Q: The target is the bacterial large ribosomal subunit protein uL18: MKKKNIFGAKDRPRLSVYRSNGQIYAQIIDDVEGKTLASSSSLKIKSGKKSEKAKSAGIEIAKSAIAKKINTVVFDRGKFKYHGRVKALAEGAREGGLVF

The starting binder is a nanobody, numbered sequentially along its chain: QVQLQESGGGSVQAGGSLRLSCVASGSTLGPNMMDWYRQAPGKQRELVAGITRLKFTRYGDFVKGRFTISRDNAKNTVYLQMDSLKPEDTAVYYCAAKLNIGINNPEEYWGHGTQVTVSS

Structure prediction before any mutation:
Amino acid sequence: MKKKNIFGAKDRPRLSVYRSNGQIYAQIIDDVEGKTLASSSSLKIKSGKKSEKAKSAGIEIAKSAIAKKINTVVFDRGKFKYHGRVKALAEGAREGGLVF
Amino acid sequence: QVQLQESGGGSVQAGGSLRLSCVASGSTLGPNMMDWYRQAPGKQRELVAGITRLKFTRYGDFVKGRFTISRDNAKNTVYLQMDSLKPEDTAVYYCAAKLNIGINNPEEYWGHGTQVTVSS
């Protein structure tokens, strides 16, 4: 069976994570409207180890979301395991106040 | 399990001030996000203010700079300083927290509420 797609709406949008070999990216998406409400990545973070940069990206997207009164999201790790940089980003997002 | 206890409510004349407190207990680490909500008779509950452990804040639109949320992480306590109070601020004020339990399964905790009454 195909894995069910995780879906987010305006009241609980989707926190989508994408990881490449060098970078990690996050978006908060309203799947009903097809809009990205907030985003972050490790690309512009200049210092630290990859896991530290991932955590900082998590904190950054949480700060942006809280400012837009978005608190509760549905976490979507996609095809990536919940460990390493994906876990670090998620922990940063939670520390920054996102709930999932 | 987290338990939330509000205090500091009471009666005040319009233009006055009150300071609400909410203490979180039952967890080694305090919740990452703590909010104040209010509910007046016949109205829906509405967000007043929220603060994260990293001190990111948010406010309901009606606040317009009159209230200030702050947090003492060592005491797992959040405070709501309410200045320039108006009769329309009369409500029960609730402290709330959502905790991350696993992935995509958060749990929500509420205090019992504290009454704020503002006389004209």

A: Every structure and outcome here is a computed prediction, and none has been measured in an experiment.

Q: The first step is Thr52Ser in the binder's CDR2, where threonine rests against the target's Ile66, Gly96 and Gly97. Is binding lost with this replacement?

A: No, the prediction is a gain, and this variant becomes the incumbent, the design to beat. Serine stays against target Gly96 and hydrogen-bonds to its backbone. Binder Met33 and Leu54 pick up target Gly97 and Gly96 respectively, though binder Asn32 loses its hydrogen bond to the backbone of target Arg94. Glycines leave the main chain exposed, so a smaller polar residue probably fits closer.

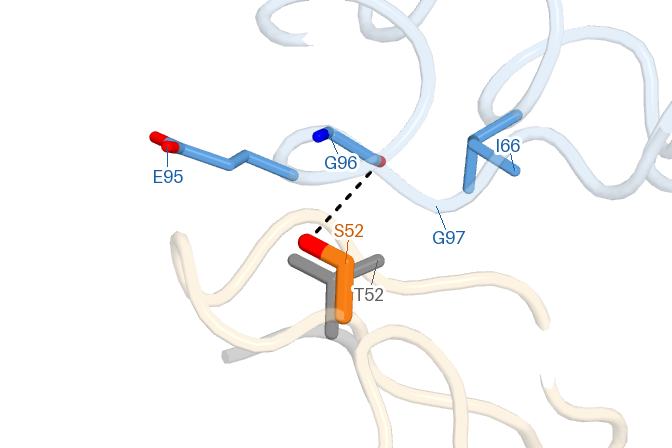
Thr52Ser, with the old side chain in gray, the new one in orange, and target Ile66, Glu95, Gly96 and Gly97 in blue. Throughout, dashed lines are the polar contacts of just the one model drawn; the text follows the consensus of the predictions, so the two can differ.

Q: Binder Tyr59, also in CDR2, hydrogen-bonds through its backbone to target Lys69. Can the Tyr59Trp variant out-bind the incumbent?

A: No, it is predicted to tie, so tyrosine stays. Tryptophan only grazes Lys69, which suggests that neither the hydrogen bond nor the choice of ring matters much here.

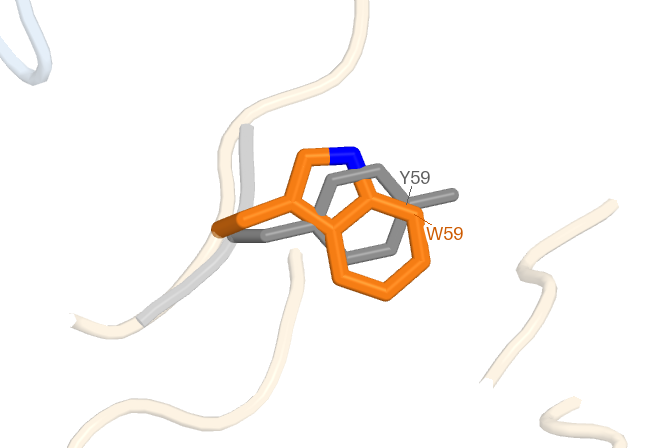
Tyr59Trp, with no target residue near enough to be drawn.

Q: Glu107 in the binder's CDR3 makes no lasting contact with the target. Gain, loss or no change from Glu107Asp?

A: A predicted loss. The shorter aspartate makes no lasting contact either, and binder Asn32 even regains its bond to the backbone of target Arg94. The contacts don't explain this result.

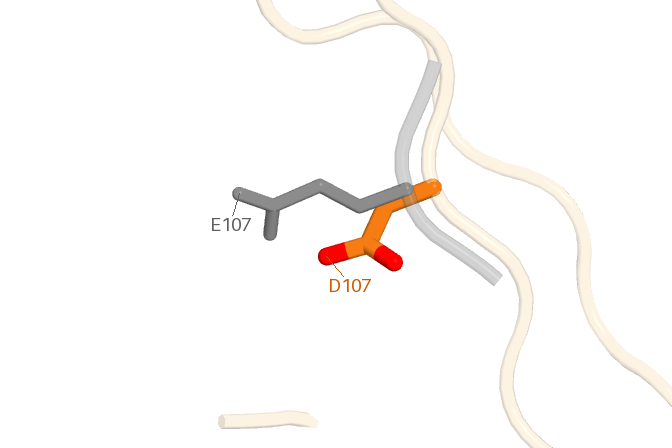
Glu107Asp, with no target residue within drawing range.

Q: Phe56 in CDR2 lies against the target's helical residues Ile59, Lys63, Ile66 and Gly96. Does Phe56Leu improve binding, or is it a liability?

A: As modelled, it's a liability. Leucine keeps Lys63 and Gly96 but misses both isoleucines. Binder Met33 also loses target Ile66, and binder Tyr59 its bond to target Lys69. The broad ring seems to span a hydrophobic patch that leucine cannot cover.

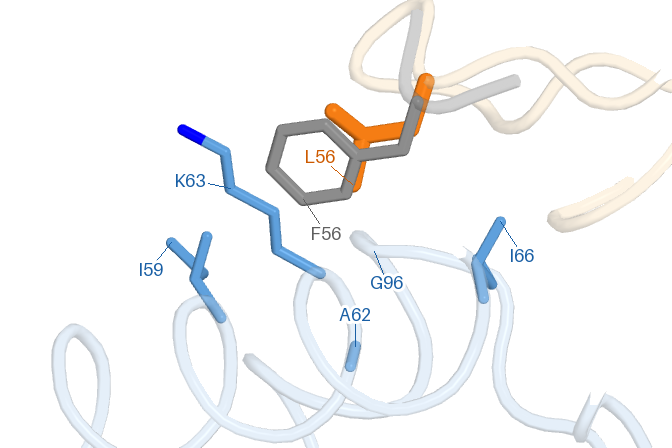
Phe56Leu beside target Ile59, Ala62, Lys63, Ile66 and Gly96.

Q: Asn100 in CDR3 leans on target Arg94 and hydrogen-bonds to the backbone of target Phe100. What does Asn100Trp do to affinity?

A: It sharply reduces predicted affinity. Tryptophan still touches Arg94, but the hydrogen bond disappears and no new contact makes up for it. The rigid double ring may be too bulky for this spot.

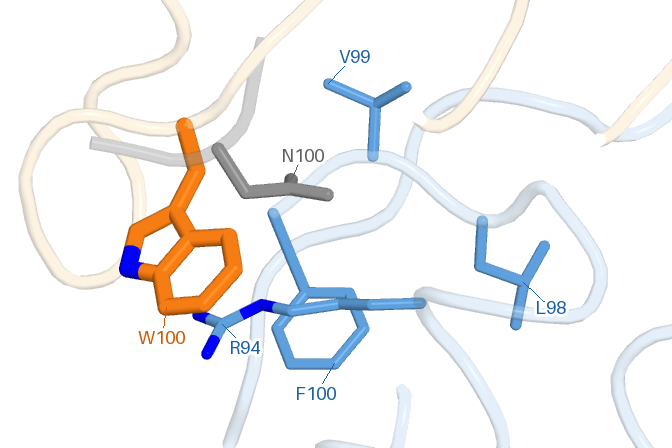
Asn100Trp beside target Arg94, Leu98, Val99 and Phe100.

Q: Asn105 in CDR3 only brushes target Phe100. Is binding lost with Asn105Arg?

A: No, predicted binding is preserved, and the incumbent stays. Arginine brushes Phe100 just as lightly, so its extra length and positive charge apparently find no partner.

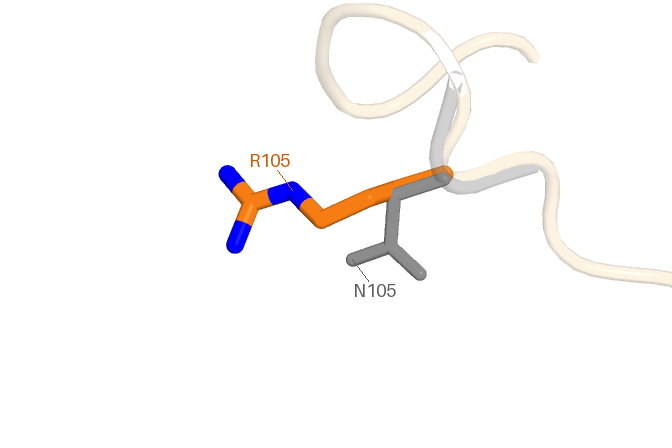
Asn105Arg, with no target residue close enough to appear.

Q: Arg58 in CDR2 sits against target Ile66 and Asn71, and hydrogen-bonds to the latter. Can the Arg58Gln variant out-bind the incumbent?

A: No, it falls far short in the prediction. The variant has no reliable placement on the target, so its contacts can't be read. Arginine offers a long nonpolar stem and a hydrogen-bonding tip, and the shorter, neutral glutamine may be unable to serve both roles.

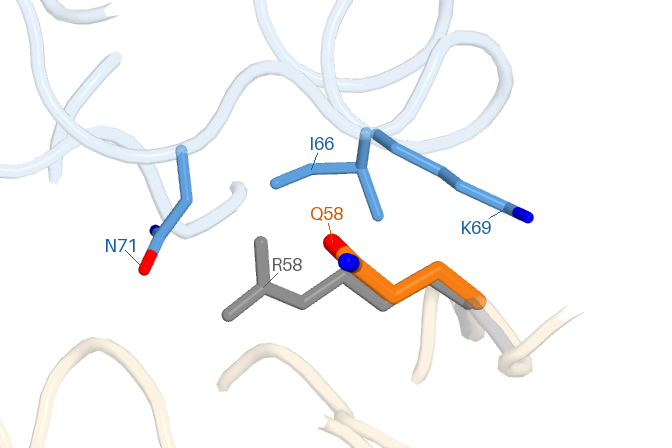
Arg58Gln, laid onto the earlier design's pose, with target Ile66, Lys69 and Asn71.

Q: Arg53 in CDR2 makes only glancing contact with target Glu95. Gain, loss or no change from Arg53Ala?

A: A large predicted loss, with no dependable bound arrangement. So faint a contact doesn't account for that. Longer-range attraction between arginine and the acidic Glu95 is one possibility, and support for the loop's shape is another.

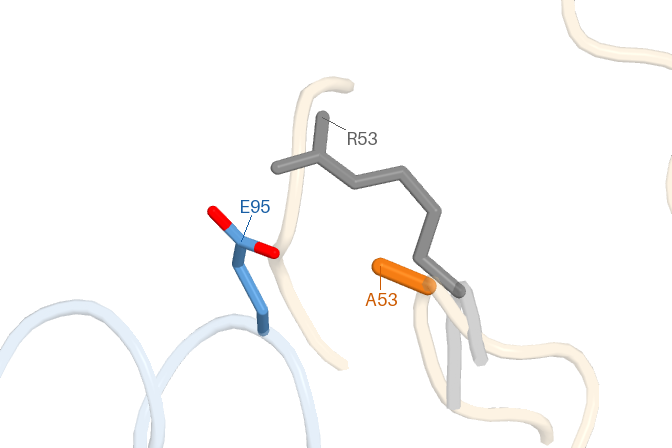
Arg53Ala beside target Glu95.

Q: Back to binder Asn100, with its contact on target Arg94 and its bond to the backbone of target Phe100. Does Asn100Met improve binding, or is it a liability?

A: Neither; it is computed to be neutral, so asparagine stays. Methionine gives up the hydrogen bond and lies along target Arg94, Val99 and Phe100, while binder Met33, Phe56 and Arg58 lose touch with target Ile66. A flexible nonpolar chain may recover through local packing what is lost elsewhere, as tryptophan apparently cannot.

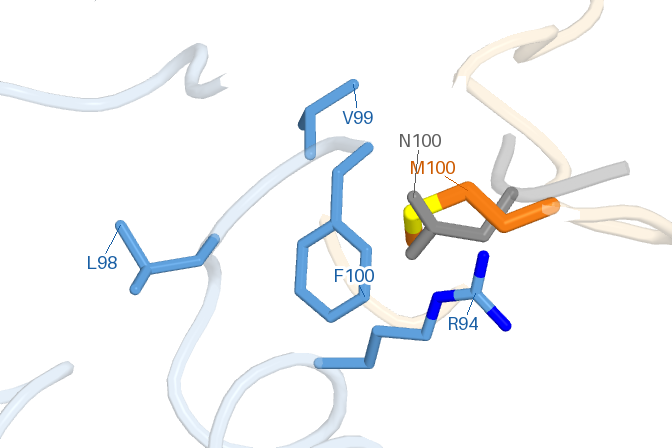
Asn100Met beside target Arg94, Leu98, Val99 and Phe100.

Q: What does Arg53Ser do to affinity, at the binder position that just skims target Glu95?

A: It greatly reduces modelled affinity. Serine does hydrogen-bond to the backbone of Glu95, but binder Phe56 loses target Ile66 and binder Tyr59 loses its bond to target Lys69. With alanine and serine both faring badly, arginine's charge or length probably matters more than its direct contact suggests.

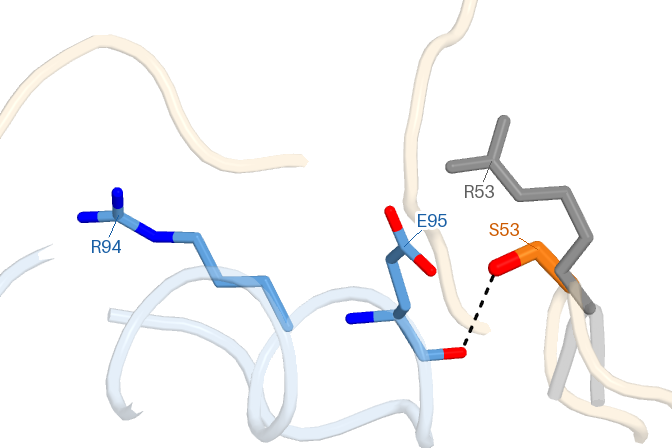
Arg53Ser beside target Arg94 and Glu95.

Q: Asn32 in CDR1 rests on target Arg94. Is binding lost with Asn32Asp?

A: Yes, predicted binding declines steeply, and no trustworthy pose emerges. An acid beside arginine might look attractive, but target Glu95 is also near and could repel it. Aspartate also lacks the side-chain amide that can donate a hydrogen bond to a backbone carbonyl. Both explanations are inferences.

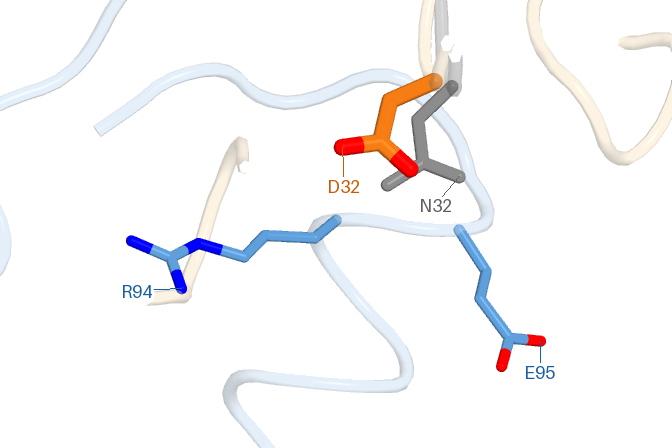
Asn32Asp, laid onto the earlier design's pose, with target Arg94 and Glu95.

Q: Gly102 in CDR3 uses its backbone to hydrogen-bond to target Arg94. Can the Gly102Lys variant out-bind the incumbent?

A: No, they tie in the prediction, and glycine stays. Lysine keeps the bond, while binder Ile103 gains target Phe100 and binder Met33 and Arg58 lose target Ile66. The position probably tolerates the replacement because its interaction runs through the main chain.

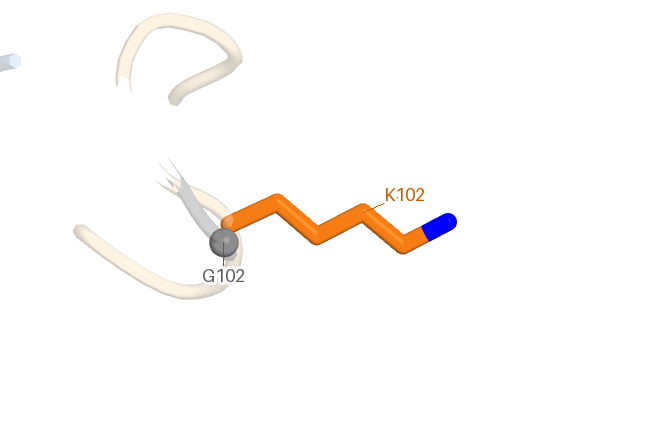
Gly102Lys, with no target residue near enough to be drawn.

Q: Binder Ser52 nestles against target Gly96 and bonds to its backbone. Gain, loss or no change from Ser52Ile?

A: A heavy predicted loss, leaving the binder without a convincing placement. Isoleucine has no hydroxyl for that bond, and its branched bulk probably keeps CDR2 away from the target's backbone.

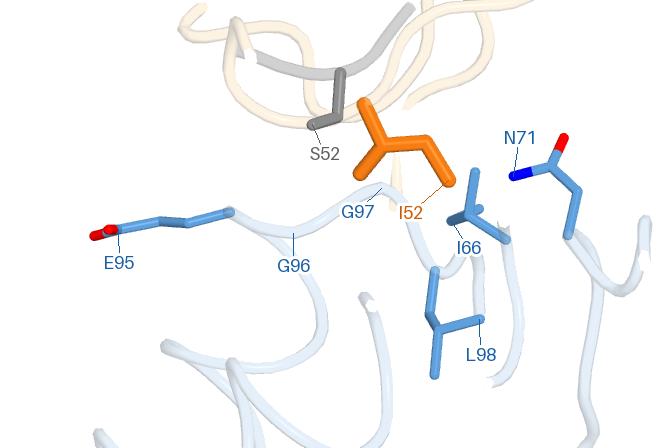
Ser52Ile, laid onto the earlier design's pose, with target Ile66, Asn71 and Glu95 through Leu98.

Q: Pro106 in CDR3 touches target Val99. Does Pro106Tyr improve binding, or is it a liability?

A: It improves predicted binding, and the new incumbent carries Thr52Ser+Pro106Tyr. Tyrosine keeps Val99 and also reaches target Thr72. Binder Lys98 now packs against Thr72 too, and binder Asn32 recovers its bond to the backbone of target Arg94. The larger ring probably helps by covering more surface, though removing proline's backbone constraint may contribute.

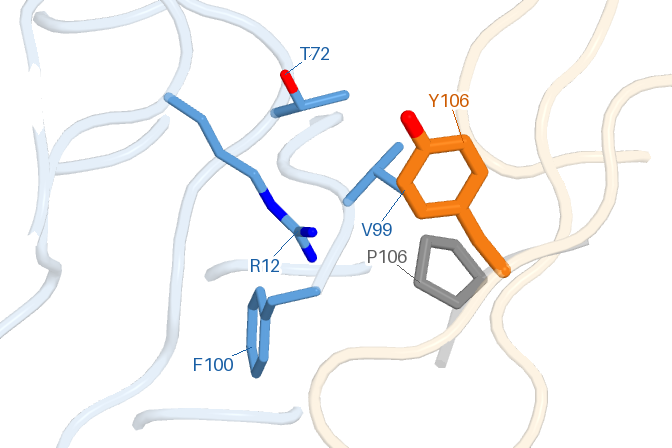
Pro106Tyr beside target Arg12, Thr72, Val99 and Phe100.

Q: In this incumbent, binder Phe56 still covers target Ile59, Lys63, Ile66 and Gly96. What does Phe56Met do to affinity?

A: It lowers the expected affinity. Like leucine, methionine holds Lys63 and Gly96 but neither isoleucine, and binder Leu54 slips off target Gly96. Two nonpolar substitutes now share a shortfall, which suggests that the ring's shape matters beyond its hydrophobicity.

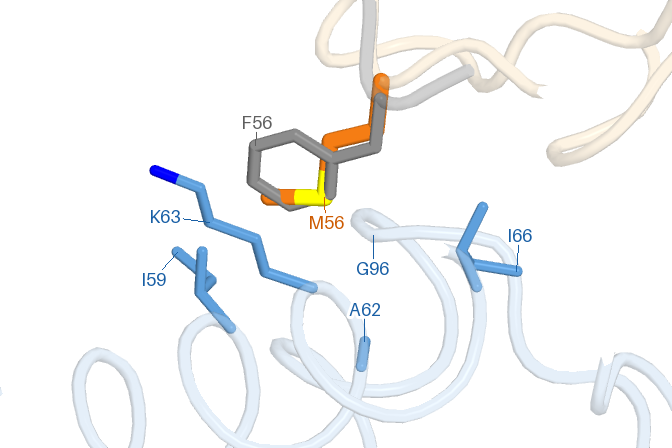
Phe56Met beside target Ile59, Ala62, Lys63, Ile66 and Gly96.

Q: The next step returns to binder Ser52, which touches and hydrogen-bonds to target Gly96. Is binding lost with Ser52Asn?

A: Yes, modelled binding declines. Asparagine keeps the bond to the Gly96 backbone but packs against target Gly97 instead. Binder Asn32 trades its packing on target Arg94 for a bond to the backbone of target Glu95, and binder Met33 and Leu54 lose target Gly97 and Ile59 respectively. The larger side chain seems to unsettle its neighbours even with the bond intact.

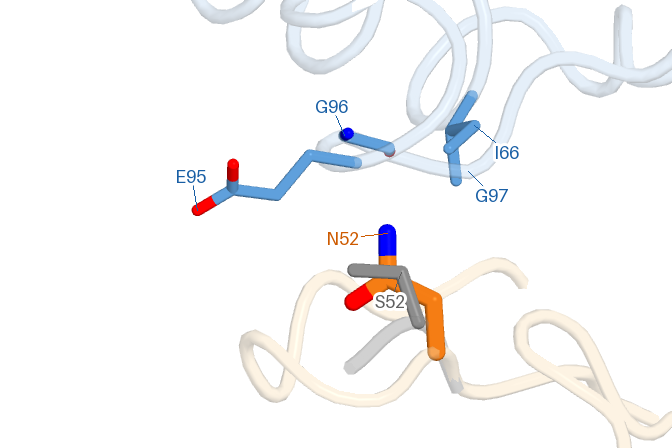
Ser52Asn beside target Ile66, Glu95, Gly96 and Gly97.

Q: Binder Asn100 now contacts target Arg94 and Val99 and bonds to the backbone of target Phe100. Can the Asn100Ser variant out-bind the incumbent?

A: No, the prediction is a tie, and asparagine remains. Serine drops Val99 but keeps the Arg94 contact and the hydrogen bond, which appears to be enough.

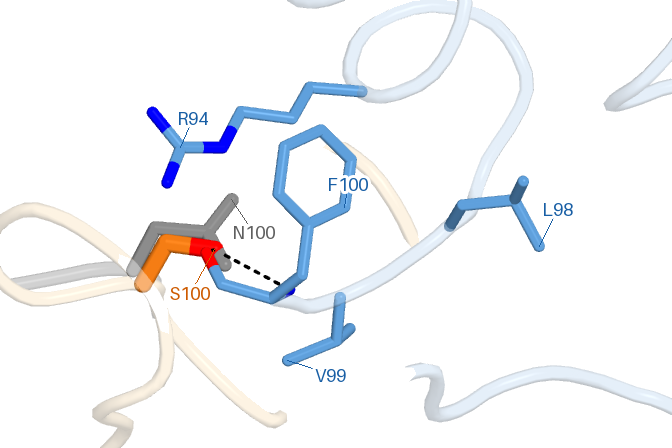
Asn100Ser beside target Arg94, Leu98, Val99 and Phe100.

Q: Which design comes out best overall?

A: Thr52Ser+Pro106Tyr, which has a confidently modelled interface and is predicted to bind far better than the starting nanobody. Its sequence is: QVQLQESGGGSVQAGGSLRLSCVASGSTLGPNMMDWYRQAPGKQRELVAGISRLKFTRYGDFVKGRFTISRDNAKNTVYLQMDSLKPEDTAVYYCAAKLNIGINNYEEYWGHGTQVTVSS

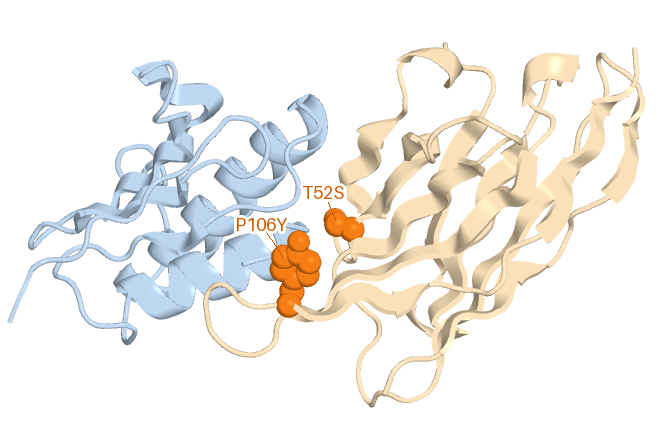
The whole final complex, with the target in pale blue, the binder in pale orange and the side chains that differ from the start as orange spheres.

Q: What does this target want from a binder?

A: The predictions favor hydrogen bonds to its exposed backbone, flanked by aromatic packing. In the binder's CDR2, that means a small polar serine at 52 against target Gly96, phenylalanine at 56 across target Ile59 and Ile66, and arginines at 53 and 58. In CDR1, neutral Asn32 suits the spot beside target Arg94. In CDR3, tyrosine at 106 covers target Thr72 and Val99, while position 100 accepts asparagine, serine or methionine.

The modelled interface also includes a salt bridge from binder Asp61 to target Lys69, and binder Ile103 and Asn104 around target Phe75, though no step probes those positions. The replacements at binder positions 59, 102 and 105 make little difference.

On the binder, the predictions argue against side chains larger than serine at 52, leucine or methionine at 56, tryptophan at 100, and aspartate at 32 or 107. They also disfavor trading either CDR2 arginine for a shorter neutral residue, even at 53, where the visible contact is slight.